An exposed proline, set in a strand among aromatic residues and arginines, marks the site on our target, a WYL domain-containing protein from Paenibacillaceae. The binder is a nanobody. Every structure and effect here is a model's prediction, untested by experiment.

Target: MNLSKWIGRDVELIYADADGRLTRRIVRLTRVDEAWAHGFDREKRLPRTFRLDGILAAHPAGVPGGRAQRRLG

Starting nanobody: QVQLQESGGGLVQAGGSLRLSCAASGYTVSSLHHGWYRQAPGKEREFVAAILIDGSTEYADSVKGRFTISRDNAKNTVYLQMNSLKPEDTAVYYCAAFESGDDDDTEYWGQGTQVTVSS

Computed backbone of the complex, before any changes:
Amino acid sequence: MNLSKWIGRDVELIYADADGRLTRRIVRLTRVDEAWAHGFDREKRLPRTFRLDGILAAHPAGVPGGRAQRRLG
Amino acid sequence: QVQLQESGGGLVQAGGSLRLSCAASGYTVSSLHHGWYRQAPGKEREFVAAILIDGSTEYADSVKGRFTISRDNAKNTVYLQMNSLKPEDTAVYYCAAFESGDDDDTEYWGQGTQVTVSS
């Protein structure tokens, strides 16, 4: 998965945390290195880091002029 | 031990400027994400500004163009420059640091510094 092409953009992530729980996040990606993706979580309004091997799916969030969709967890 | 110490708060007239400092110890400021948050009486704590490890910044809409977050690696300090202050900016301001890790990053918080903007 090549997330670097979306640096600076809002991305919807499907993420498995350390406990194996799946969550959906809307994150402005700011940096991707060999092990981590760094960004700003739009809903929590906090900087967050994500293990790359915990990111199960990623795609650009929101269309031009739209806002991120809500999902039930 | 990660520790944060805020300073620079005080009383200022509307239209004035104030610079808050967040002195970090136990780590290098460039290694963690940082943010400023504020809480006015009777309100929930709200986001003000953040500076991420790569130096990128985020601002609440209410402060864009007036406030600037920055860091000085040599002094191991994060700053919030506040210009064009309004009475609505009156709050306790908190510095926070976010340790890199899984999504549940460890959060470190200062004790807060009072900013009061008089008309």

Numbering is sequential along each chain, with no antibody scheme. All replacements are in the binder, and each mutant is compared with the parent, the best design so far.

## Mutant 1

Binder His33 rests against target His38 and Pro47, Ala50 against target Phe40, and Glu107 pairs with target Arg48. How does His33Val + Ala50Val + Glu107Tyr affect affinity?

Result: Predicted affinity decreases sharply. No reliable pose emerges, and we cannot blame any one replacement.

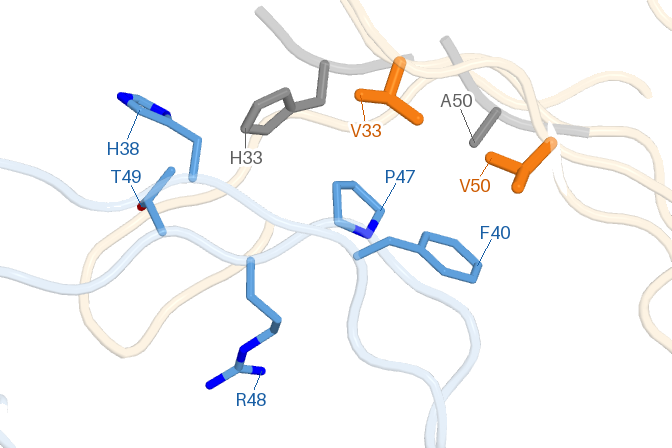
His33Val and Ala50Val near target His38, Phe40 and Pro47, with old side chains gray, new ones orange and target residues blue. Here and below, any dashes link polar atoms that lie close in one sampled model; the text follows the consensus of the predictions, so the two can differ.

## Mutant 2

If the binder carries just His33Phe, changing the ring that meets target His38 and Pro47, does binding get stronger?

Result: No, it is predicted to weaken. The model cannot place this mutant with confidence, so the cause stays open.

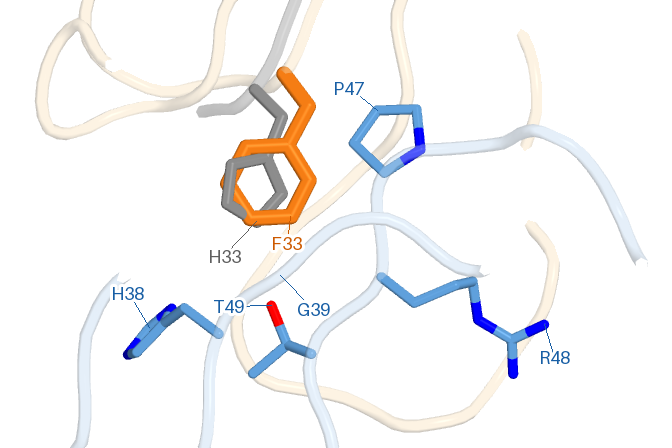
His33Phe near target His38, Pro47 and Thr49.

## Mutant 3

In CDR2, Leu52 touches target Thr30, Gly39 and Pro47. In CDR3, Asp103 contacts target Tyr15, Thr49 and Phe50 and pairs with Arg25, but sits near the target's Asp41. Does Leu52Met + Asp103Gln make a better or a worse binder?

Result: A better binder, by prediction, and our new parent. Met52 adds target Phe40 to leucine's contacts, while Gln103 touches only target Ala18. Broader packing or relief of charge repulsion could explain the gain.

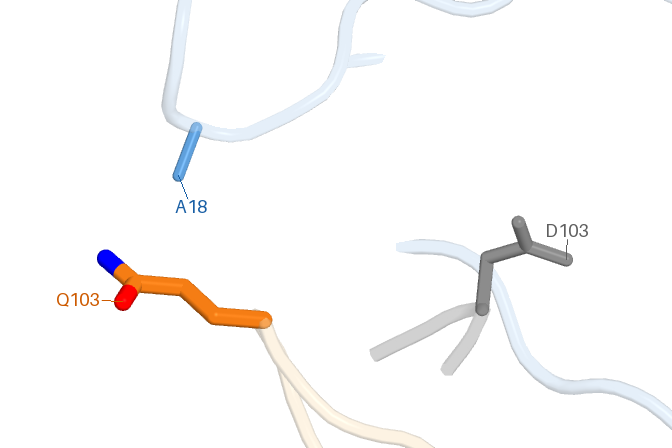
Asp103Gln near target Ala18, with the old binder laid onto the new pose.

## Mutant 4

Within CDR3, Ser100 touches target Thr49, Gln103 touches target Ala18, and Asp105 pairs with target Arg48. What happens with Ser100Pro + Gln103Tyr + Asp105Ser?

Result: Modelled binding gets much weaker. Without a trustworthy pose, we have no contacts to explain why.

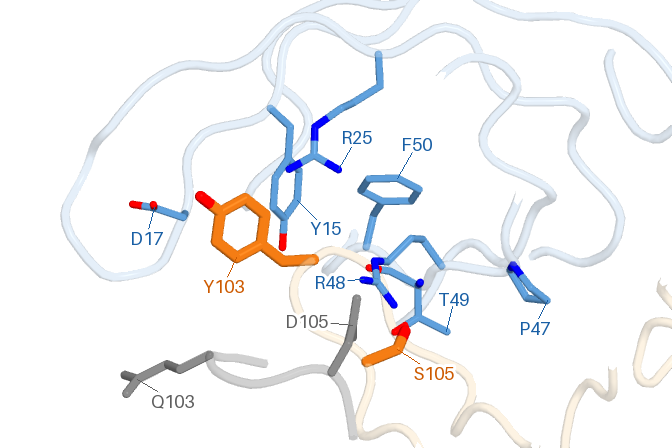
Gln103Tyr and Asp105Ser, laid onto the parent's pose, near target Tyr15, Arg25 and Arg48.

## Mutant 5

Gly101 in CDR3 only grazes target Trp36 and Thr49. Does Gly101Asp lose affinity?

Result: Yes, computed affinity drops. The aspartate finds no lasting partner, and the loop may need glycine's flexibility.

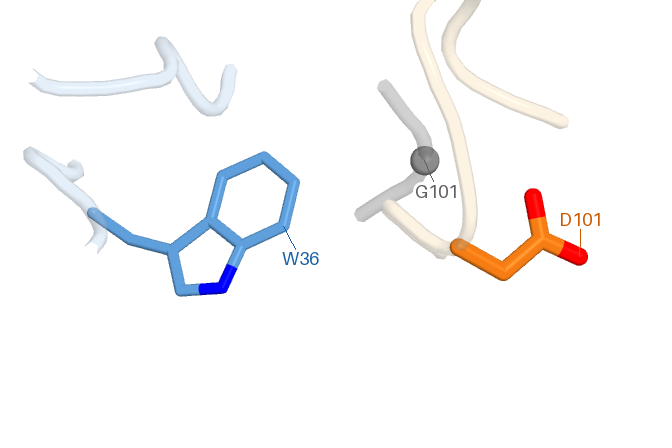
Gly101Asp near target Trp36.

## Mutant 6

Binder Asp105 lies along target Arg48 and forms a salt bridge with it. What is the effect of Asp105Pro?

Result: Predicted affinity increases, and we keep the replacement. Pro105 leans on target Leu46, and binder Asp102 gains a hydrogen bond to target Tyr15, though binder Glu107 also loses its bridge to Arg48. Nonpolar contact and a stiffer loop may outweigh the lost charge pairs.

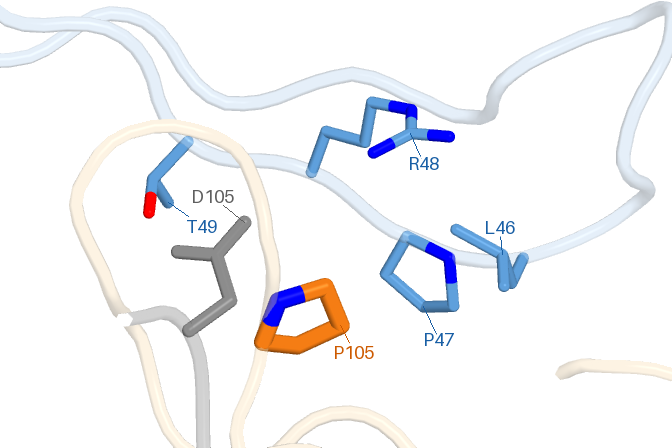
Asp105Pro near target Leu46 and Arg48.

## Mutant 7

Binder Ser100 sits against target Thr49. Would Ser100Pro strengthen binding?

Result: No, predicted binding stays about the same, so the parent stands. Proline touches the same threonine, while binder Gln103 loses a backbone hydrogen bond to target Arg48. Binder Asp102 escapes the like charge of target Asp17, perhaps compensating.

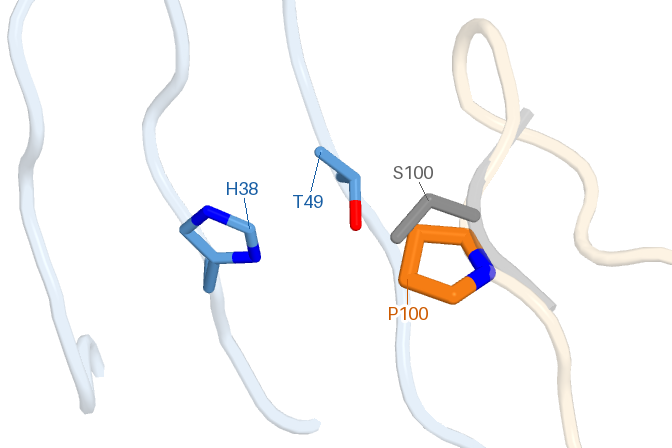
Ser100Pro near target His38 and Thr49.

## Mutant 8

His33 in CDR1 now hydrogen-bonds to target His38 and touches Pro47. Is the binder better or worse with His33Leu?

Result: Much worse, the model predicts. Leucine still reaches Pro47 but cannot make the hydrogen bond, and binder Met52 slips off target Gly39 and Pro47. The branched side chain may disturb neighbouring packing.

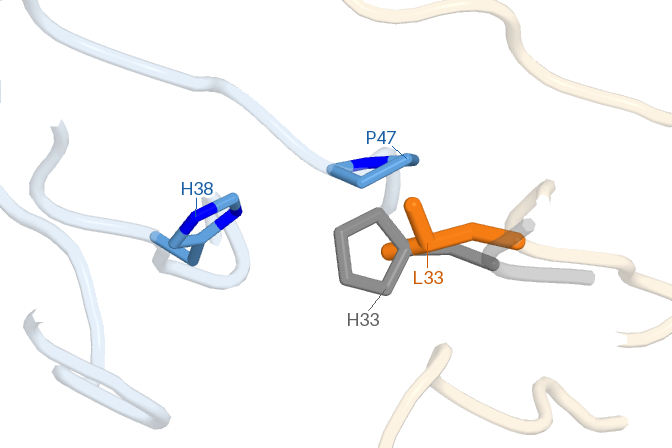
His33Leu near target His38 and Pro47.

## Mutant 9

Ser56 in CDR2 brushes target Arg28 and Thr30, while binder Pro105 rests on target Leu46. What happens if we choose Ser56Gly + Pro105Lys?

Result: Computed binding gets far weaker. Neither new residue holds a contact, and binder Ser100 and Gln103 lose interactions too. A loosened CDR3 is plausible, although Ser56Gly may contribute.

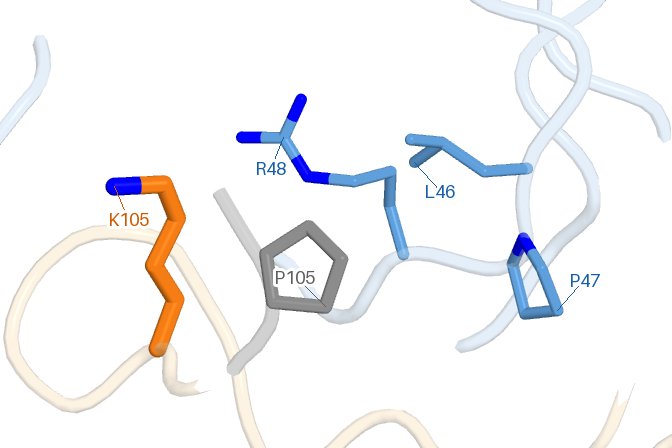
Pro105Lys near target Leu46, Pro47 and Arg48.

## Mutant 10

In the current parent, Gln103 nestles against target Tyr15 and Phe50, hydrogen-bonding to the target's Thr23 and Arg25 and, through its backbone, Arg48 and Thr49. Does Gln103Val lose affinity?

Result: Yes, the predicted loss is large. Valine touches target Asp17 and retains only the backbone bond to Arg48. It probably lacks the reach and polar tip needed here.

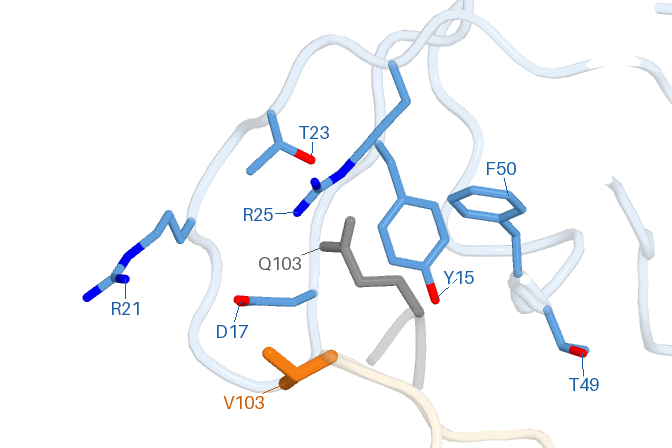
Gln103Val near target Tyr15, Asp17, Thr23 and Arg25.

## Mutant 11

Binder His33 meets target His38 and Pro47, Ser100 meets target Thr49, and Glu107 just skims target Leu46. How does His33Phe + Ser100Pro + Glu107Gln affect affinity?

Result: Predicted affinity increases, and all three carry forward. Phe33 spans target His38, Pro47 and Thr49, while Pro100 and Gln107 keep their predecessors' contacts. Recall that His33Phe alone hurts an earlier parent and Ser100Pro alone is neutral. Context may matter, but Glu107Gln is never isolated, so we cannot assign credit.

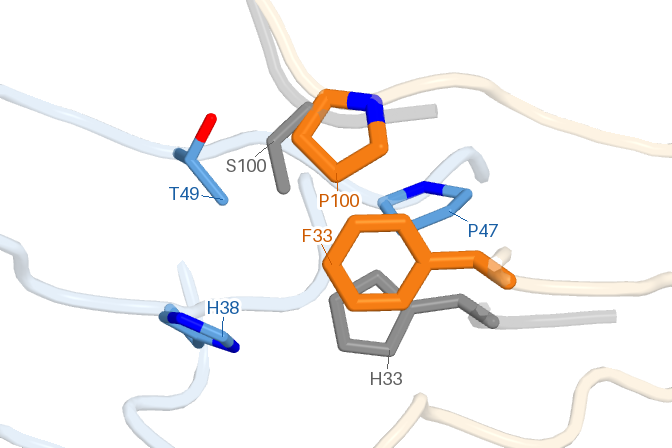
His33Phe and Ser100Pro near target His38, Pro47 and Thr49.

## Mutant 12

Binder Phe33 covers that patch, Gln103 bonds to target Thr23 and Arg25, and Pro105 touches target Leu46. Does Phe33Ile + Gln103Tyr + Pro105Val give a better or a worse binder?

Result: A far worse one in the model, with no dependable pose. Three contact points change together, and any could be responsible.

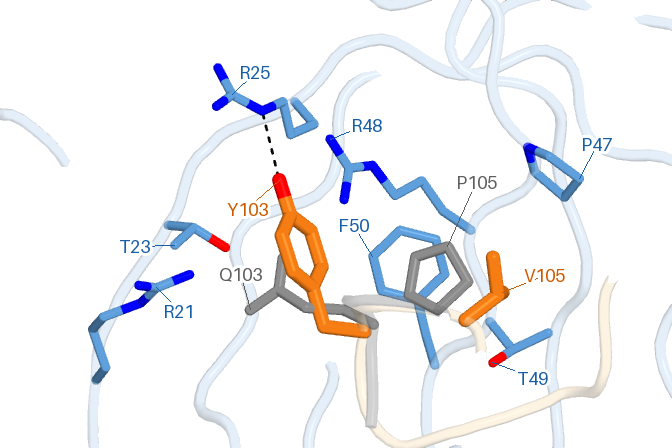
Gln103Tyr and Pro105Val near target Thr23, Arg25 and Arg48.

## Mutant 13

Binder Met52 lies across target Thr30, Gly39, Phe40 and Pro47, and Gln103 reaches target Tyr15, Thr23, Arg25 and Phe50. What happens if we restore the starting residues with Met52Leu + Gln103Asp?

Result: Predicted binding gets much weaker. Leucine misses Gly39 and Pro47. Aspartate forms salt bridges with target Arg25 and Arg48, but loses Thr23 and Phe50 and approaches target Asp17. The bridges apparently cannot repay lost packing and added repulsion.

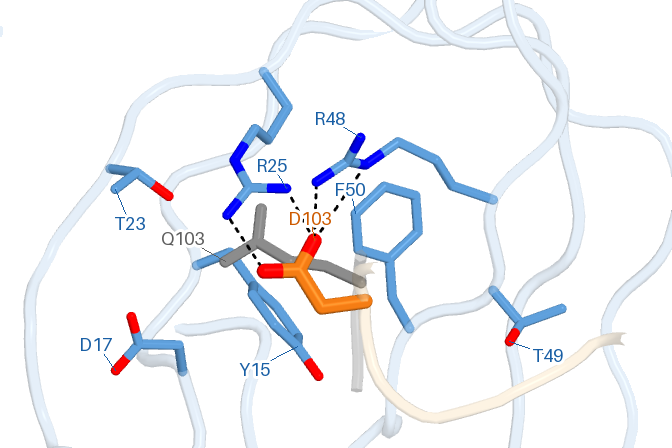
Gln103Asp near target Asp17, Arg25 and Arg48.

## Mutant 14

Leu32 in CDR1 makes no persistent contact with the target. Does Leu32Asn lose affinity?

Result: No, it gains predicted affinity and becomes the parent. Asn32 holds no contact either, but binder Ile53 now touches target His38, suggesting an indirect effect on loop shape.

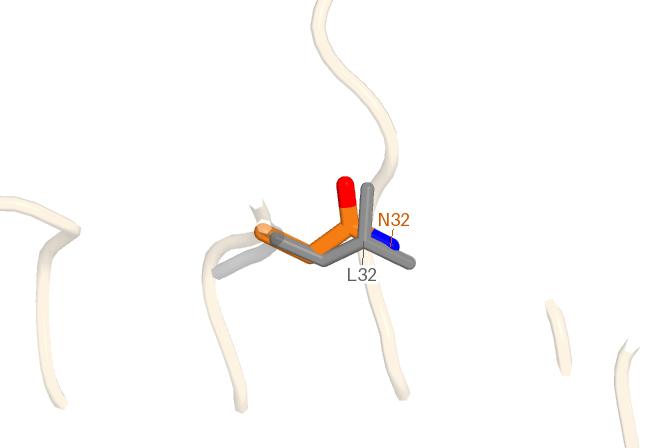
Leu32Asn, with no target residue close enough to draw.

## Mutant 15

Binder Gln103 still hydrogen-bonds to target Thr23 and Arg25. What does Gln103Glu do to affinity?

Result: Computed affinity decreases greatly. Glutamate leaves those partners to pair with target Arg51, beside Tyr15, Asp17 and Ala18, while binder Ile53, Pro100 and Asp102 lose contacts. Despite the similar shape, its charge seems to pull the loop into another arrangement.

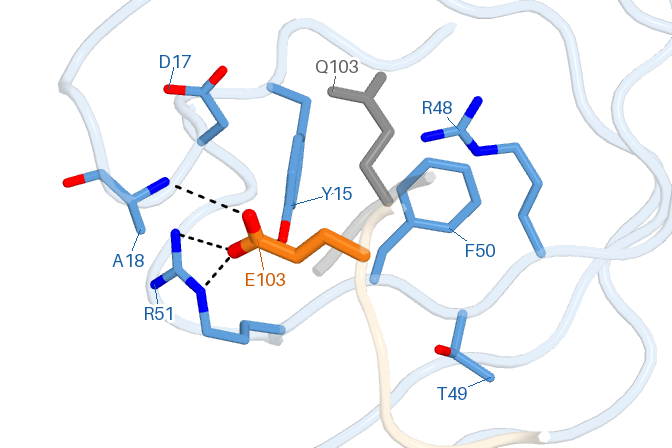
Gln103Glu near target Tyr15, Asp17 and Arg51.

## Mutant 16

Glu58 in CDR2 forms salt bridges with target Arg28 and Arg42 and touches Phe40. Would binding be stronger with Glu58Arg?

Result: No, it is expected to weaken greatly. Arginine still touches Phe40, but places a positive charge beside both target arginines, probably turning attraction into repulsion.

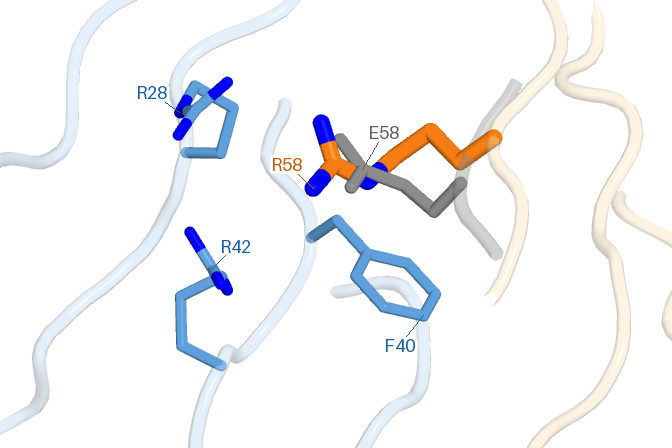
Glu58Arg near target Arg28, Phe40 and Arg42.

## What does this target want?

The best design is mutant 14, predicted to bind far better than the start. It carries Leu32Asn + His33Phe + Leu52Met + Ser100Pro + Asp103Gln + Asp105Pro + Glu107Gln.

Final nanobody: QVQLQESGGGLVQAGGSLRLSCAASGYTVSSNFHGWYRQAPGKEREFVAAIMIDGSTEYADSVKGRFTISRDNAKNTVYLQMNSLKPEDTAVYYCAAFEPGDQDPTQYWGQGTQVTVSS

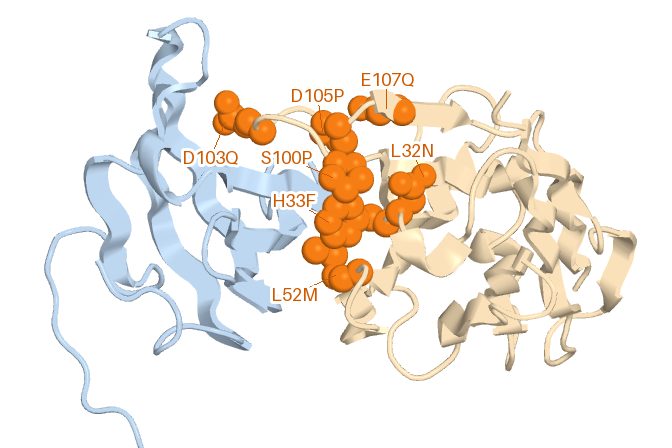
The final complex, with the target pale blue, the binder pale orange and side chains that differ from the start as orange spheres.

The predictions favor nonpolar cover for the target's Phe40, Leu46 and Pro47. The binder supplies it through aromatic Phe33, Phe47 and Phe98, small Ala50, flexible Met52 and rigid Pro105. Of these, Phe33 and Met52 are favored only in combination with other replacements.

Around that patch, they favor matched polar partners: an acid at binder position 58 for target Arg28 and Arg42, and a neutral glutamine at 103 for target Thr23 and Arg25. Binder Asp102 and Asp104 pair with target Arg51 and Arg48 respectively, though neither acid is varied. Glycine at binder position 101 and asparagine at 32 seem to help through loop shape.

The predictions argue against giving the binder arginine at 58, leucine at 33, aspartate at 101, or valine or glutamate at 103. Even on this arginine-rich surface, they disfavor a new salt bridge that costs the surrounding packing and hydrogen bonds.